The starting design was a 69-residue minibinder set against YjaB, a putative N-acetyltransferase from Pseudomonadota. It met the target through its second and fourth helices, the loop preceding helix 2, and its C-terminal tail. All structures and binding effects described here, however plausible, were computed rather than measured.

Target sequence: MKHAHGATVRAYSDTADRMQLAEIWLDASRIGHPFLTEEDLLAQQAKVRDVYLPQAENWVAEIDGKPAGFIGLIDNFIGGLFVAPAAHGHGLGKALVLHAAKLKGALEVEVYADNLSAVAFYQRMGFVELLRHAHDDEGRPLEVIRMRRAA

Starting design: MSEEAREVLEALKEFLRENPEGPLAGMSSWLFLKAREYPEELREELNEEQREKLEIIVDYFRVMGPSRY

Computed backbone of the complex, before any changes:
């Protein structure tokens, strides 16, 4: 299905996409996790490639037939949304969220409160805050907002 | 353990029994979110195999979320 700027969204293919999506995860995470060492990022990337991508429900956004973003879903919860930095400005995040909403109805997500661009993105997509946690899952004092989009 | 943690434990054990191939496929968002709220309490009541699967659930979120859009 095509979306704005020529993006298409399709189901993840483990044999075709695993390596490319792990690279997208890495590129996006270098920007979003400035406190992780390169060693930590590469170790996490190996888990994404070998453990998480094969087990979760994933949908892939393509530009010109090439993977450029993906969304990982646990039921109606957005487990992760990753867009290659080089592909920003093509509406891929929106295309992925709208695809998920079509499949699941209501959606939930968690975002760091200090990631202002992500918060603004989800607000524009119709998500509203449900609650906040003062600490993330690792116990760091990084506030996390749980947000919900009605069906 | 609280009443909610006990409810989550029972749901998690049932899910893991029904889904032996992998802990993320087919999991409800409720169970995913709640398993992350009681990880120590759940670990105390799970066997080694179940604990390994719980760690995949918890680590998934640590690595994949919160959203890094």
């Amino acid at each position: 299905m095509k979306h704005a700027h020529g993006a298409t969204v399709r189901a993840y293919s483990d044999t075709a996409d695993r390596m490319q999506l792990a690279e997208i995860w890495l590129d996006a995470s270098r920007i979003g996790h400035p406190f992780l060492t390169e060693e930590d990022l590469l170790a996490q990337q190996a888990k994404v490639r070998d453990v998480y991508l094969p087990q979760a429900e994933n949908w892939v956004a393509e530009i010109d037939g090439k993977p450029a973003g993906f969304i990982g879903l646990i039921d109606n919860f957005i487990g992760g949304l990753f867009v290659a930095p080089a592909a920003h400005g093509h509406g891929l995040g929106k295309a992925l969220v709208l695809h998920a909403a079509k499949l699941k109805g209501a959606l939930e997500v968690e975002v760091y409160a200090d990631n202002l661009s992500a918060v603004a993105f989800y607000q524009r997509m119709g998500f509203v805050e449900l609650l906040r946690h003062a600490h993330d899952d690792e116990g760091r004092p990084l506030e996390v907002i749980r947000m919900r989009r009605a069906a | 353990m609280s009443e909610e943690a006990r409810e989550v434990l029972e749901a998690l054990k049932e899910f893991l029994r029904e889904n032996p191939e992998g802990p993320l496929a087919g999991m409800s968002s409720w169970l995913f979110l709640k398993a992350r709220e009681y990880p120590e309490e759940l670990r105390e009541e799970l066997n080694e195999e179940q604990r390994e699967k719980l760690e995949i659930i918890v680590d998934y979120f640590r690595v994949m979320g919160p959203s890094r859009y």

The binder loop from Pro23 to Ala25 ran along target Gln55. On helix 2, Phe32 and Leu33 lay against target Phe77, and Arg36 formed salt bridges with target Glu110 and Asp137. Helix 4 gathered Ile56, Tyr60, Val63 and Met64 around target Tyr52, while the tail, Pro66 to Tyr69, extended past target Glu110 toward Phe82 and Phe121. Each mutation was made in the binder and judged against the baseline, the best design up to that point.

## Variant 1: Leu33His

Leu33His, on helix 2, left predicted binding essentially unchanged. Histidine kept the contacts that leucine had made with target Phe77 and Arg146, and added hydrogen bonds to target Glu108 and Arg146. These bonds may only have repaid the cost of taking a polar ring out of water. The starting design remained the baseline.

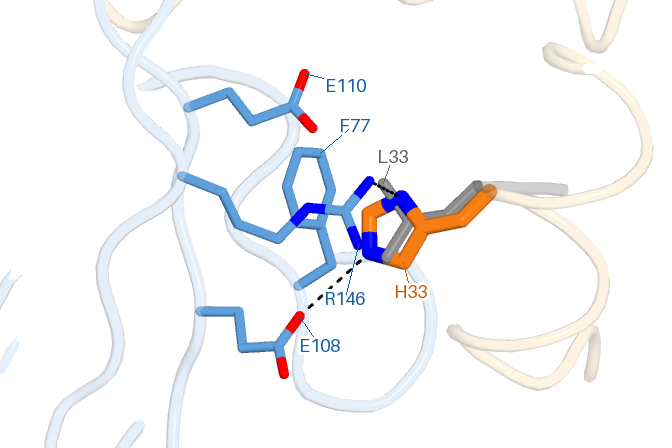
Leu33His, with the old side chain in gray, the new one in orange, and target Phe77, Glu108, Glu110 and Arg146 in blue. Throughout, dashed lines are the polar contacts of just the one model drawn; the description keeps to bonds found in a majority of the models.

## Variant 2: Phe32Tyr

Phe32Tyr, also on helix 2, produced a predicted gain and was carried forward. Both rings rested on target Ile74 and Phe77, and the added hydroxyl made no identified hydrogen bond to the target. Elsewhere, binder Phe61 lost contact with target Phe77. Tyrosine offers the same aromatic face with a more polar edge, but the contacts did not explain the gain.

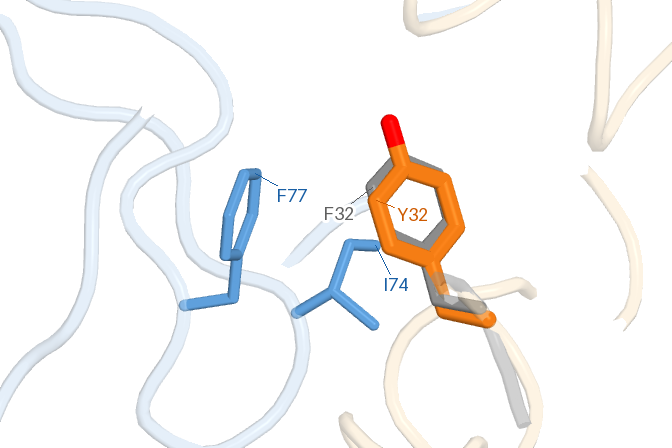
Phe32Tyr beside target Ile74 and Phe77.

## Variant 3: Arg68Val

With Arg68Val in the tail, the modelled interface was about as favorable as before, and the baseline stood. Arginine had hydrogen-bonded to target His33 and lain against both that residue and Phe82, whereas valine only grazed target Leu81. The arginine contacts therefore seemed to bring little net benefit, possibly because ordering a long, flexible side chain has its own cost.

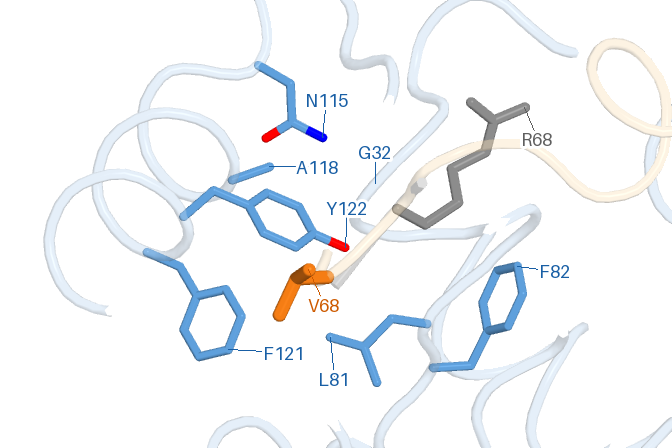
Arg68Val among target Leu81, Phe82, Phe121 and Tyr122.

## Variant 4: Pro39Lys

The helix 3 mutation Pro39Lys was predicted to be neutral and was not retained. Proline had no consistent target contact, while lysine reached the backbone of target Asp137 with a hydrogen bond. Binder Asp59, Val63 and Met64 also gained contacts with target Tyr52, Trp25 and Phe82, respectively. Competition from water may have limited the value of the new bond.

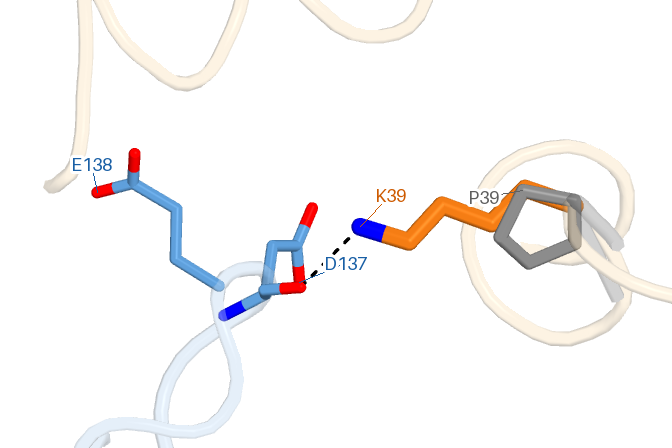
Pro39Lys near target Asp137 and Glu138.

## Variant 5: Ser67Ala

Ser67Ala made no appreciable difference to predicted binding, so serine stayed. In the baseline, this tail residue hydrogen-bonded to the backbone of target Leu81 and touched target Tyr122. Alanine, lacking the hydroxyl, sat against target Phe82 instead, and this nonpolar contact may have offset the lost bond.

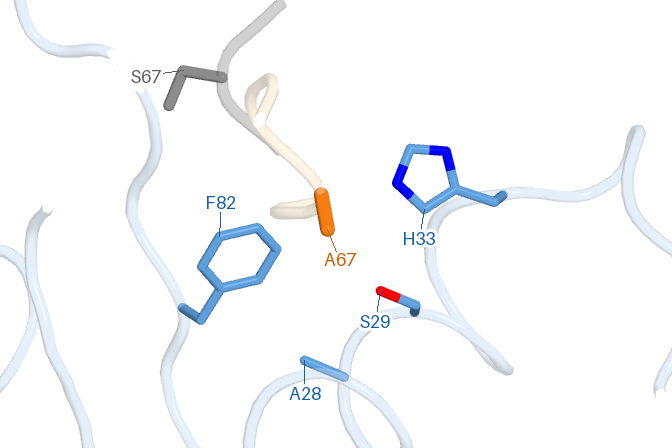
Ser67Ala, with the old binder superimposed on the new pose, beside target Ala28, Ser29, His33 and Phe82.

## Variant 6: Pro23Leu

The modelled interface improved with Pro23Leu, which joined Phe32Tyr in the baseline. In the loop before helix 2, proline had only brushed target Gln55, and leucine made fuller contact with it. Binder Ile56 and Tyr60 also came against Gln55, and binder Asp59 against target Tyr52. In exchange, Ile56 left target Val51 and Tyr52, and binder Met27 left target Ile74. A longer side chain and a less constrained backbone plausibly let the binder close around Gln55.

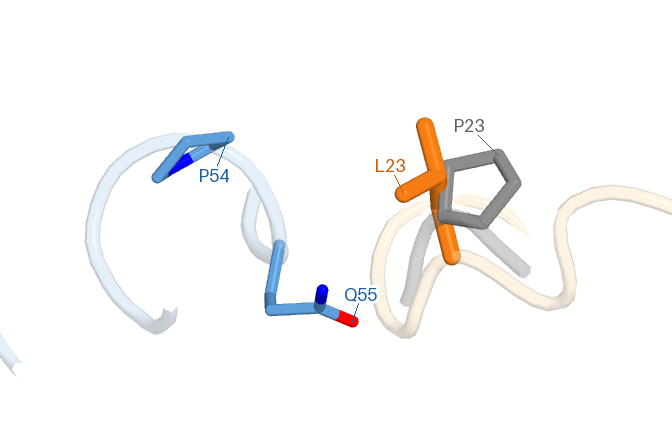
Pro23Leu next to target Pro54 and Gln55.

## Variant 7: Arg62Glu

Arg62Glu, on helix 4, was predicted to impair binding and was discarded. Arginine had lain against target Glu138, though close to the like charge of target Lys47. Glutamate found no stable partner, not even that lysine. Among other shifts, binder Ile56 moved from target Gln55 to Val51, and binder Asp59 lost its hydrogen bond to target Tyr52. Contact with the acidic Glu138 loop apparently mattered more than repulsion from Lys47.

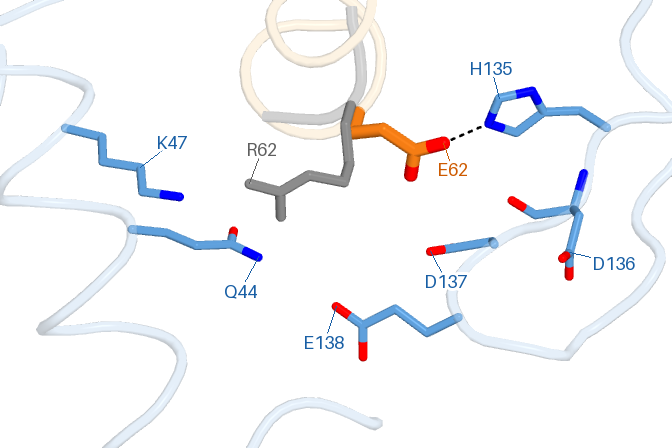
Arg62Glu with target Gln44, Lys47, Asp137 and Glu138.

## Variant 8: Arg62Ser

Predicted binding was weaker with Arg62Ser, and arginine was kept. Serine scarcely reached target Glu138, binder Leu23 and Ile56 both lost target Gln55, and the bond from binder Asp59 to target Tyr52 was again absent. Because serine is uncharged, an added negative charge could not account for both results at this position. Removal of the long, positive side chain was the likelier common cause.

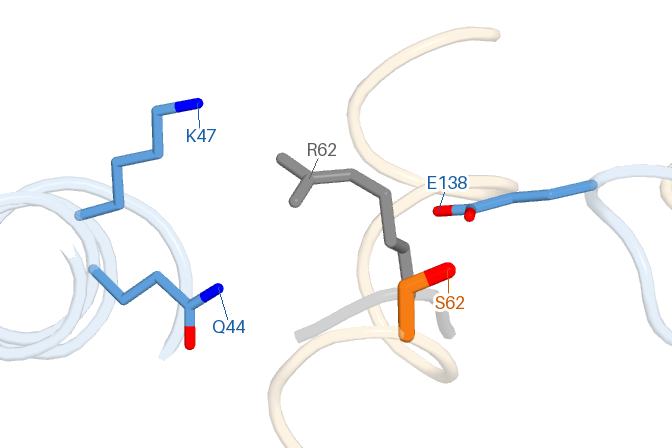
Arg62Ser with target Gln44, Lys47 and Glu138.

## Variant 9: Tyr69Ile

At the C-terminus, Tyr69Ile gave neither a predicted gain nor a loss, and was not adopted. Tyrosine had contacted target Gly93 and Phe121, while isoleucine met target Leu81, Val83 and Phe121. Nearby, the backbone of binder Ser67 gained a hydrogen bond to target Asn115. This largely nonpolar site appeared to accept either an aromatic or an aliphatic side chain.

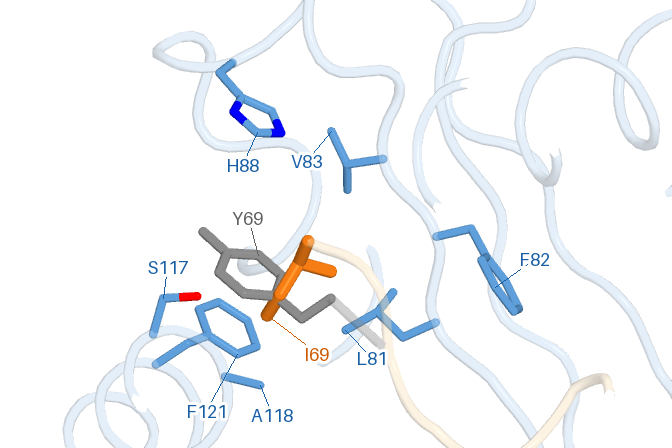
Tyr69Ile among target Leu81, Phe82, Val83 and Phe121.

## Variant 10: Tyr60Phe

The modelled interface deteriorated with Tyr60Phe on helix 4, so the baseline was unchanged. Phenylalanine kept the contacts with target Tyr52, Ile74 and Gly79 but lost those with Gln55 and Ala56. Among other changes, binder Val63 parted from target Trp25, and binder Pro66 from target Glu110. No hydrogen bond to the target had been identified for the hydroxyl, so its value may have lain in filling the space beside Gln55.

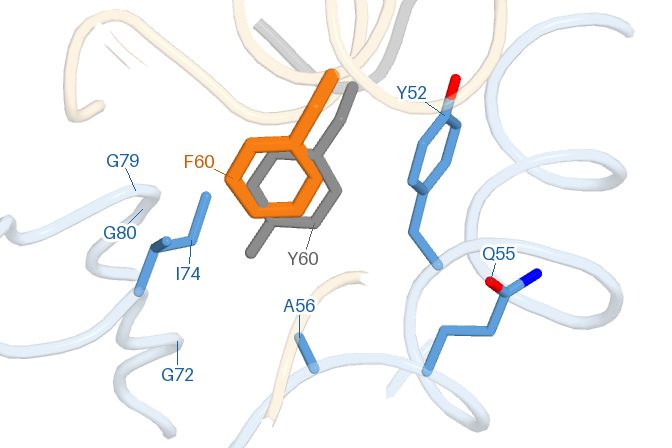
Tyr60Phe surrounded by target Tyr52, Gln55, Ala56, Ile74 and Gly79.

## Variant 11: Leu33Ile

Leu33Ile roughly matched the baseline in predicted binding and was not carried forward. Isoleucine, similar to leucine in size and hydrophobicity, occupied the same place against target Phe77 and Arg146. Binder Asp59 lost its hydrogen bond to target Tyr52, and binder Pro66 its contact with target Glu110, without evident cost.

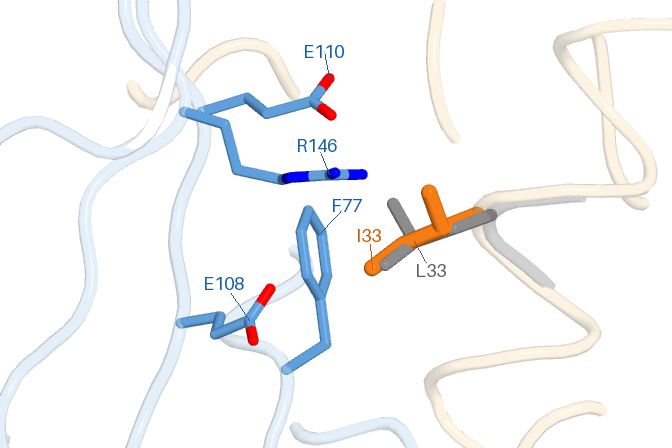
Leu33Ile beside target Phe77, Glu108, Glu110 and Arg146.

## Variant 12: Asp59Glu

Predicted binding held steady with Asp59Glu on helix 4, and aspartate remained. The longer glutamate still touched target Tyr52 but gave up both the hydrogen bond to it and the salt bridge with target Lys47. Those polar links probably contributed little on balance, as is common where water can replace them.

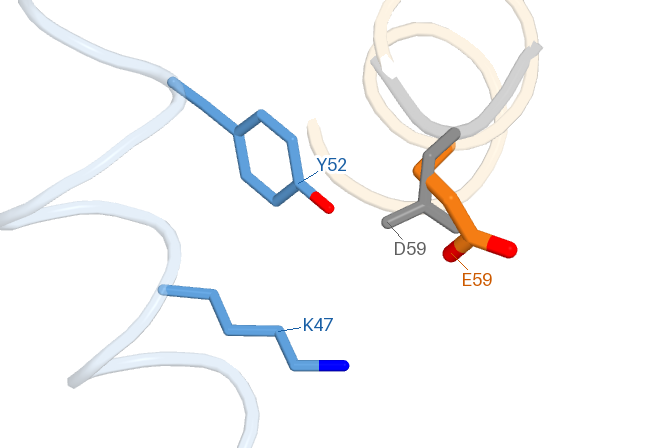
Asp59Glu near target Lys47 and Tyr52.

## Variant 13: Pro66Ala

The tail mutation Pro66Ala had little predicted effect and did not replace the baseline. Proline had nestled against target Glu110, Val111, Tyr112 and Val144, whereas alanine made only glancing contact with target Gly79, Glu110 and Val111. The tail may have compensated by resettling, since binder Ser67 gained target Val111 and binder Tyr69 exchanged target Phe121 for target His33.

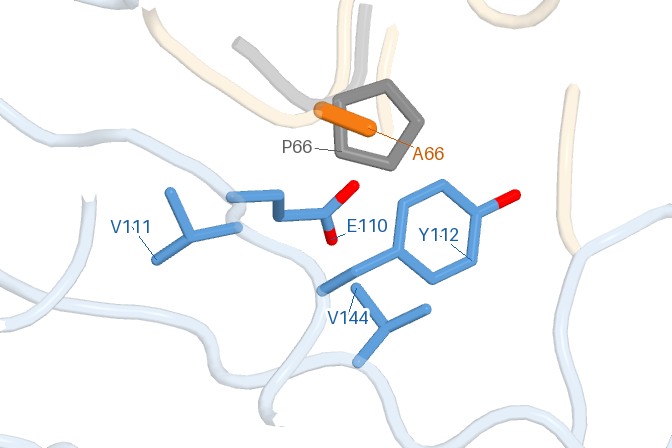
Pro66Ala with target Glu110, Val111, Tyr112 and Val144.

## Variant 14: Glu37Ala

Glu37Ala, on helix 2, left the modelled interface about as good as before and was set aside. Glutamate had only skimmed target Arg146, without a salt bridge, and alanine made no lasting contact. The opposite charges seemed too loosely associated to matter.

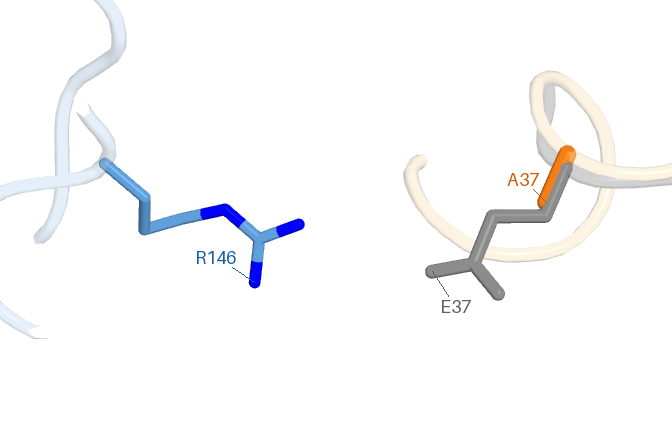
Glu37Ala near target Arg146.

## Variant 15: Asn47Ser

No clear change in predicted binding followed Asn47Ser, and asparagine was retained. Neither side chain engaged the target from this loop between helices 3 and 4, so exchanging one small polar residue for another presumably had little to disturb.

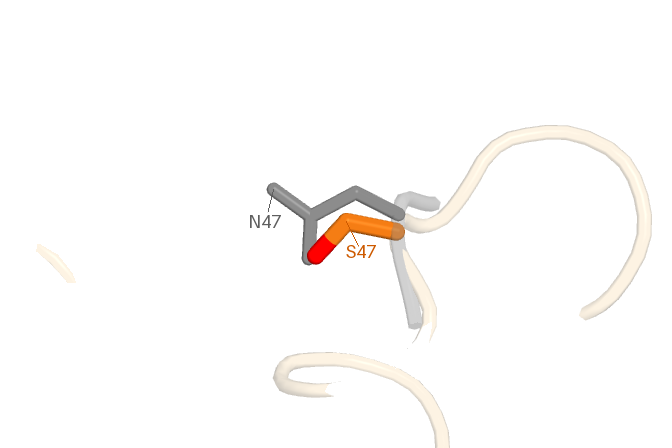
Asn47Ser, with no target residue close enough to be drawn.

## Variant 16: Leu33Phe

Leu33Phe resulted in a predicted loss and was rejected. Like leucine, phenylalanine contacted target Phe77 and Arg146. Farther away, binder Tyr60 lost target Gln55 and binder Val63 lost target Trp25, while binder Ile56 gained target Val51 and Tyr52. Since histidine and isoleucine had been tolerated here, the greater bulk of phenylalanine may have altered how the binder sat.

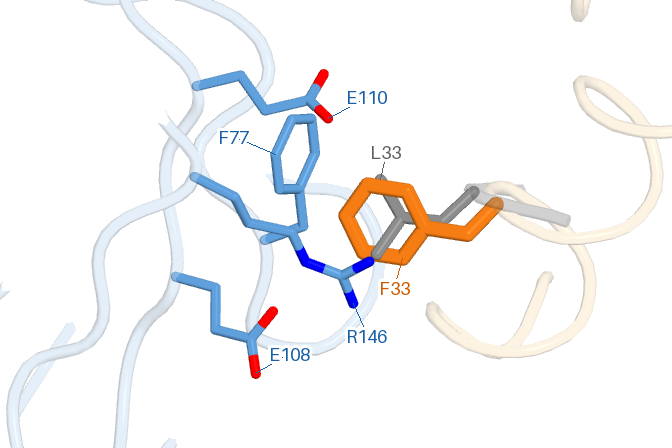
Leu33Phe beside target Phe77, Glu108, Glu110 and Arg146.

## Variant 17: Leu24Thr

Leu24Thr, in the loop before helix 2, weakened predicted binding and was not kept. Leucine had formed a backbone-to-backbone hydrogen bond with target Gln55 and lain against both Gln55 and Ile74. Threonine still bonded to the Gln55 backbone but lost that packing, and binder Ile56 and Tyr60 also withdrew from Gln55. A new backbone bond between binder Gly65 and target Gly79 did not compensate. Threonine was probably too short and polar to cover this patch.

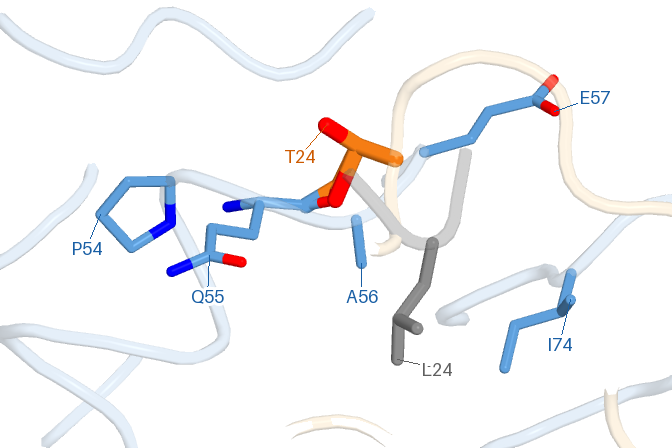
Leu24Thr with target Pro54, Gln55, Ala56, Glu57 and Ile74.

## The final design

The best design carried Phe32Tyr and Pro23Leu. Its predicted binding was far stronger than that of the starting design, and its interface was modelled with confidence.

Final design: MSEEAREVLEALKEFLRENPEGLLAGMSSWLYLKAREYPEELREELNEEQREKLEIIVDYFRVMGPSRY

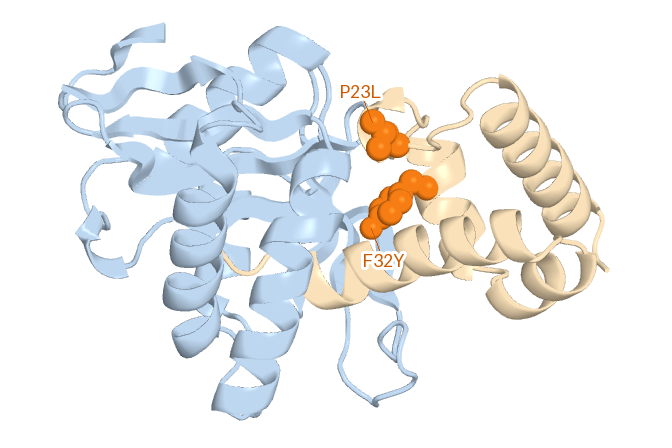
The final complex, with the target in pale blue, the binder in pale orange, and the side chains of binder Leu23 and Tyr32 as orange spheres.

## What the target wants from a binder

The predictions favored close packing around target Gln55 and Ile74, supplied by leucines at binder positions 23 and 24 and tyrosine at 60, with backbone hydrogen bonds from residues 24 and 25 to Gln55. Against target Phe77, they favored tyrosine at binder position 32 and a medium-sized side chain at 33. Beside target Glu138, arginine was preferred at binder position 62. The salt bridges of binder Arg36 and the nonpolar contacts of binder Val63 and Met64 around target Tyr52 were present in both the starting and final designs, although these residues were never mutated.

The changes to avoid, according to the predictions, were a short polar residue at binder position 24, phenylalanine at 33, removal of the hydroxyl at 60, and an acidic or small residue at 62. The tail tolerated each single mutation tried, and extra hydrogen bonds from positions 33 and 39 brought no predicted gain.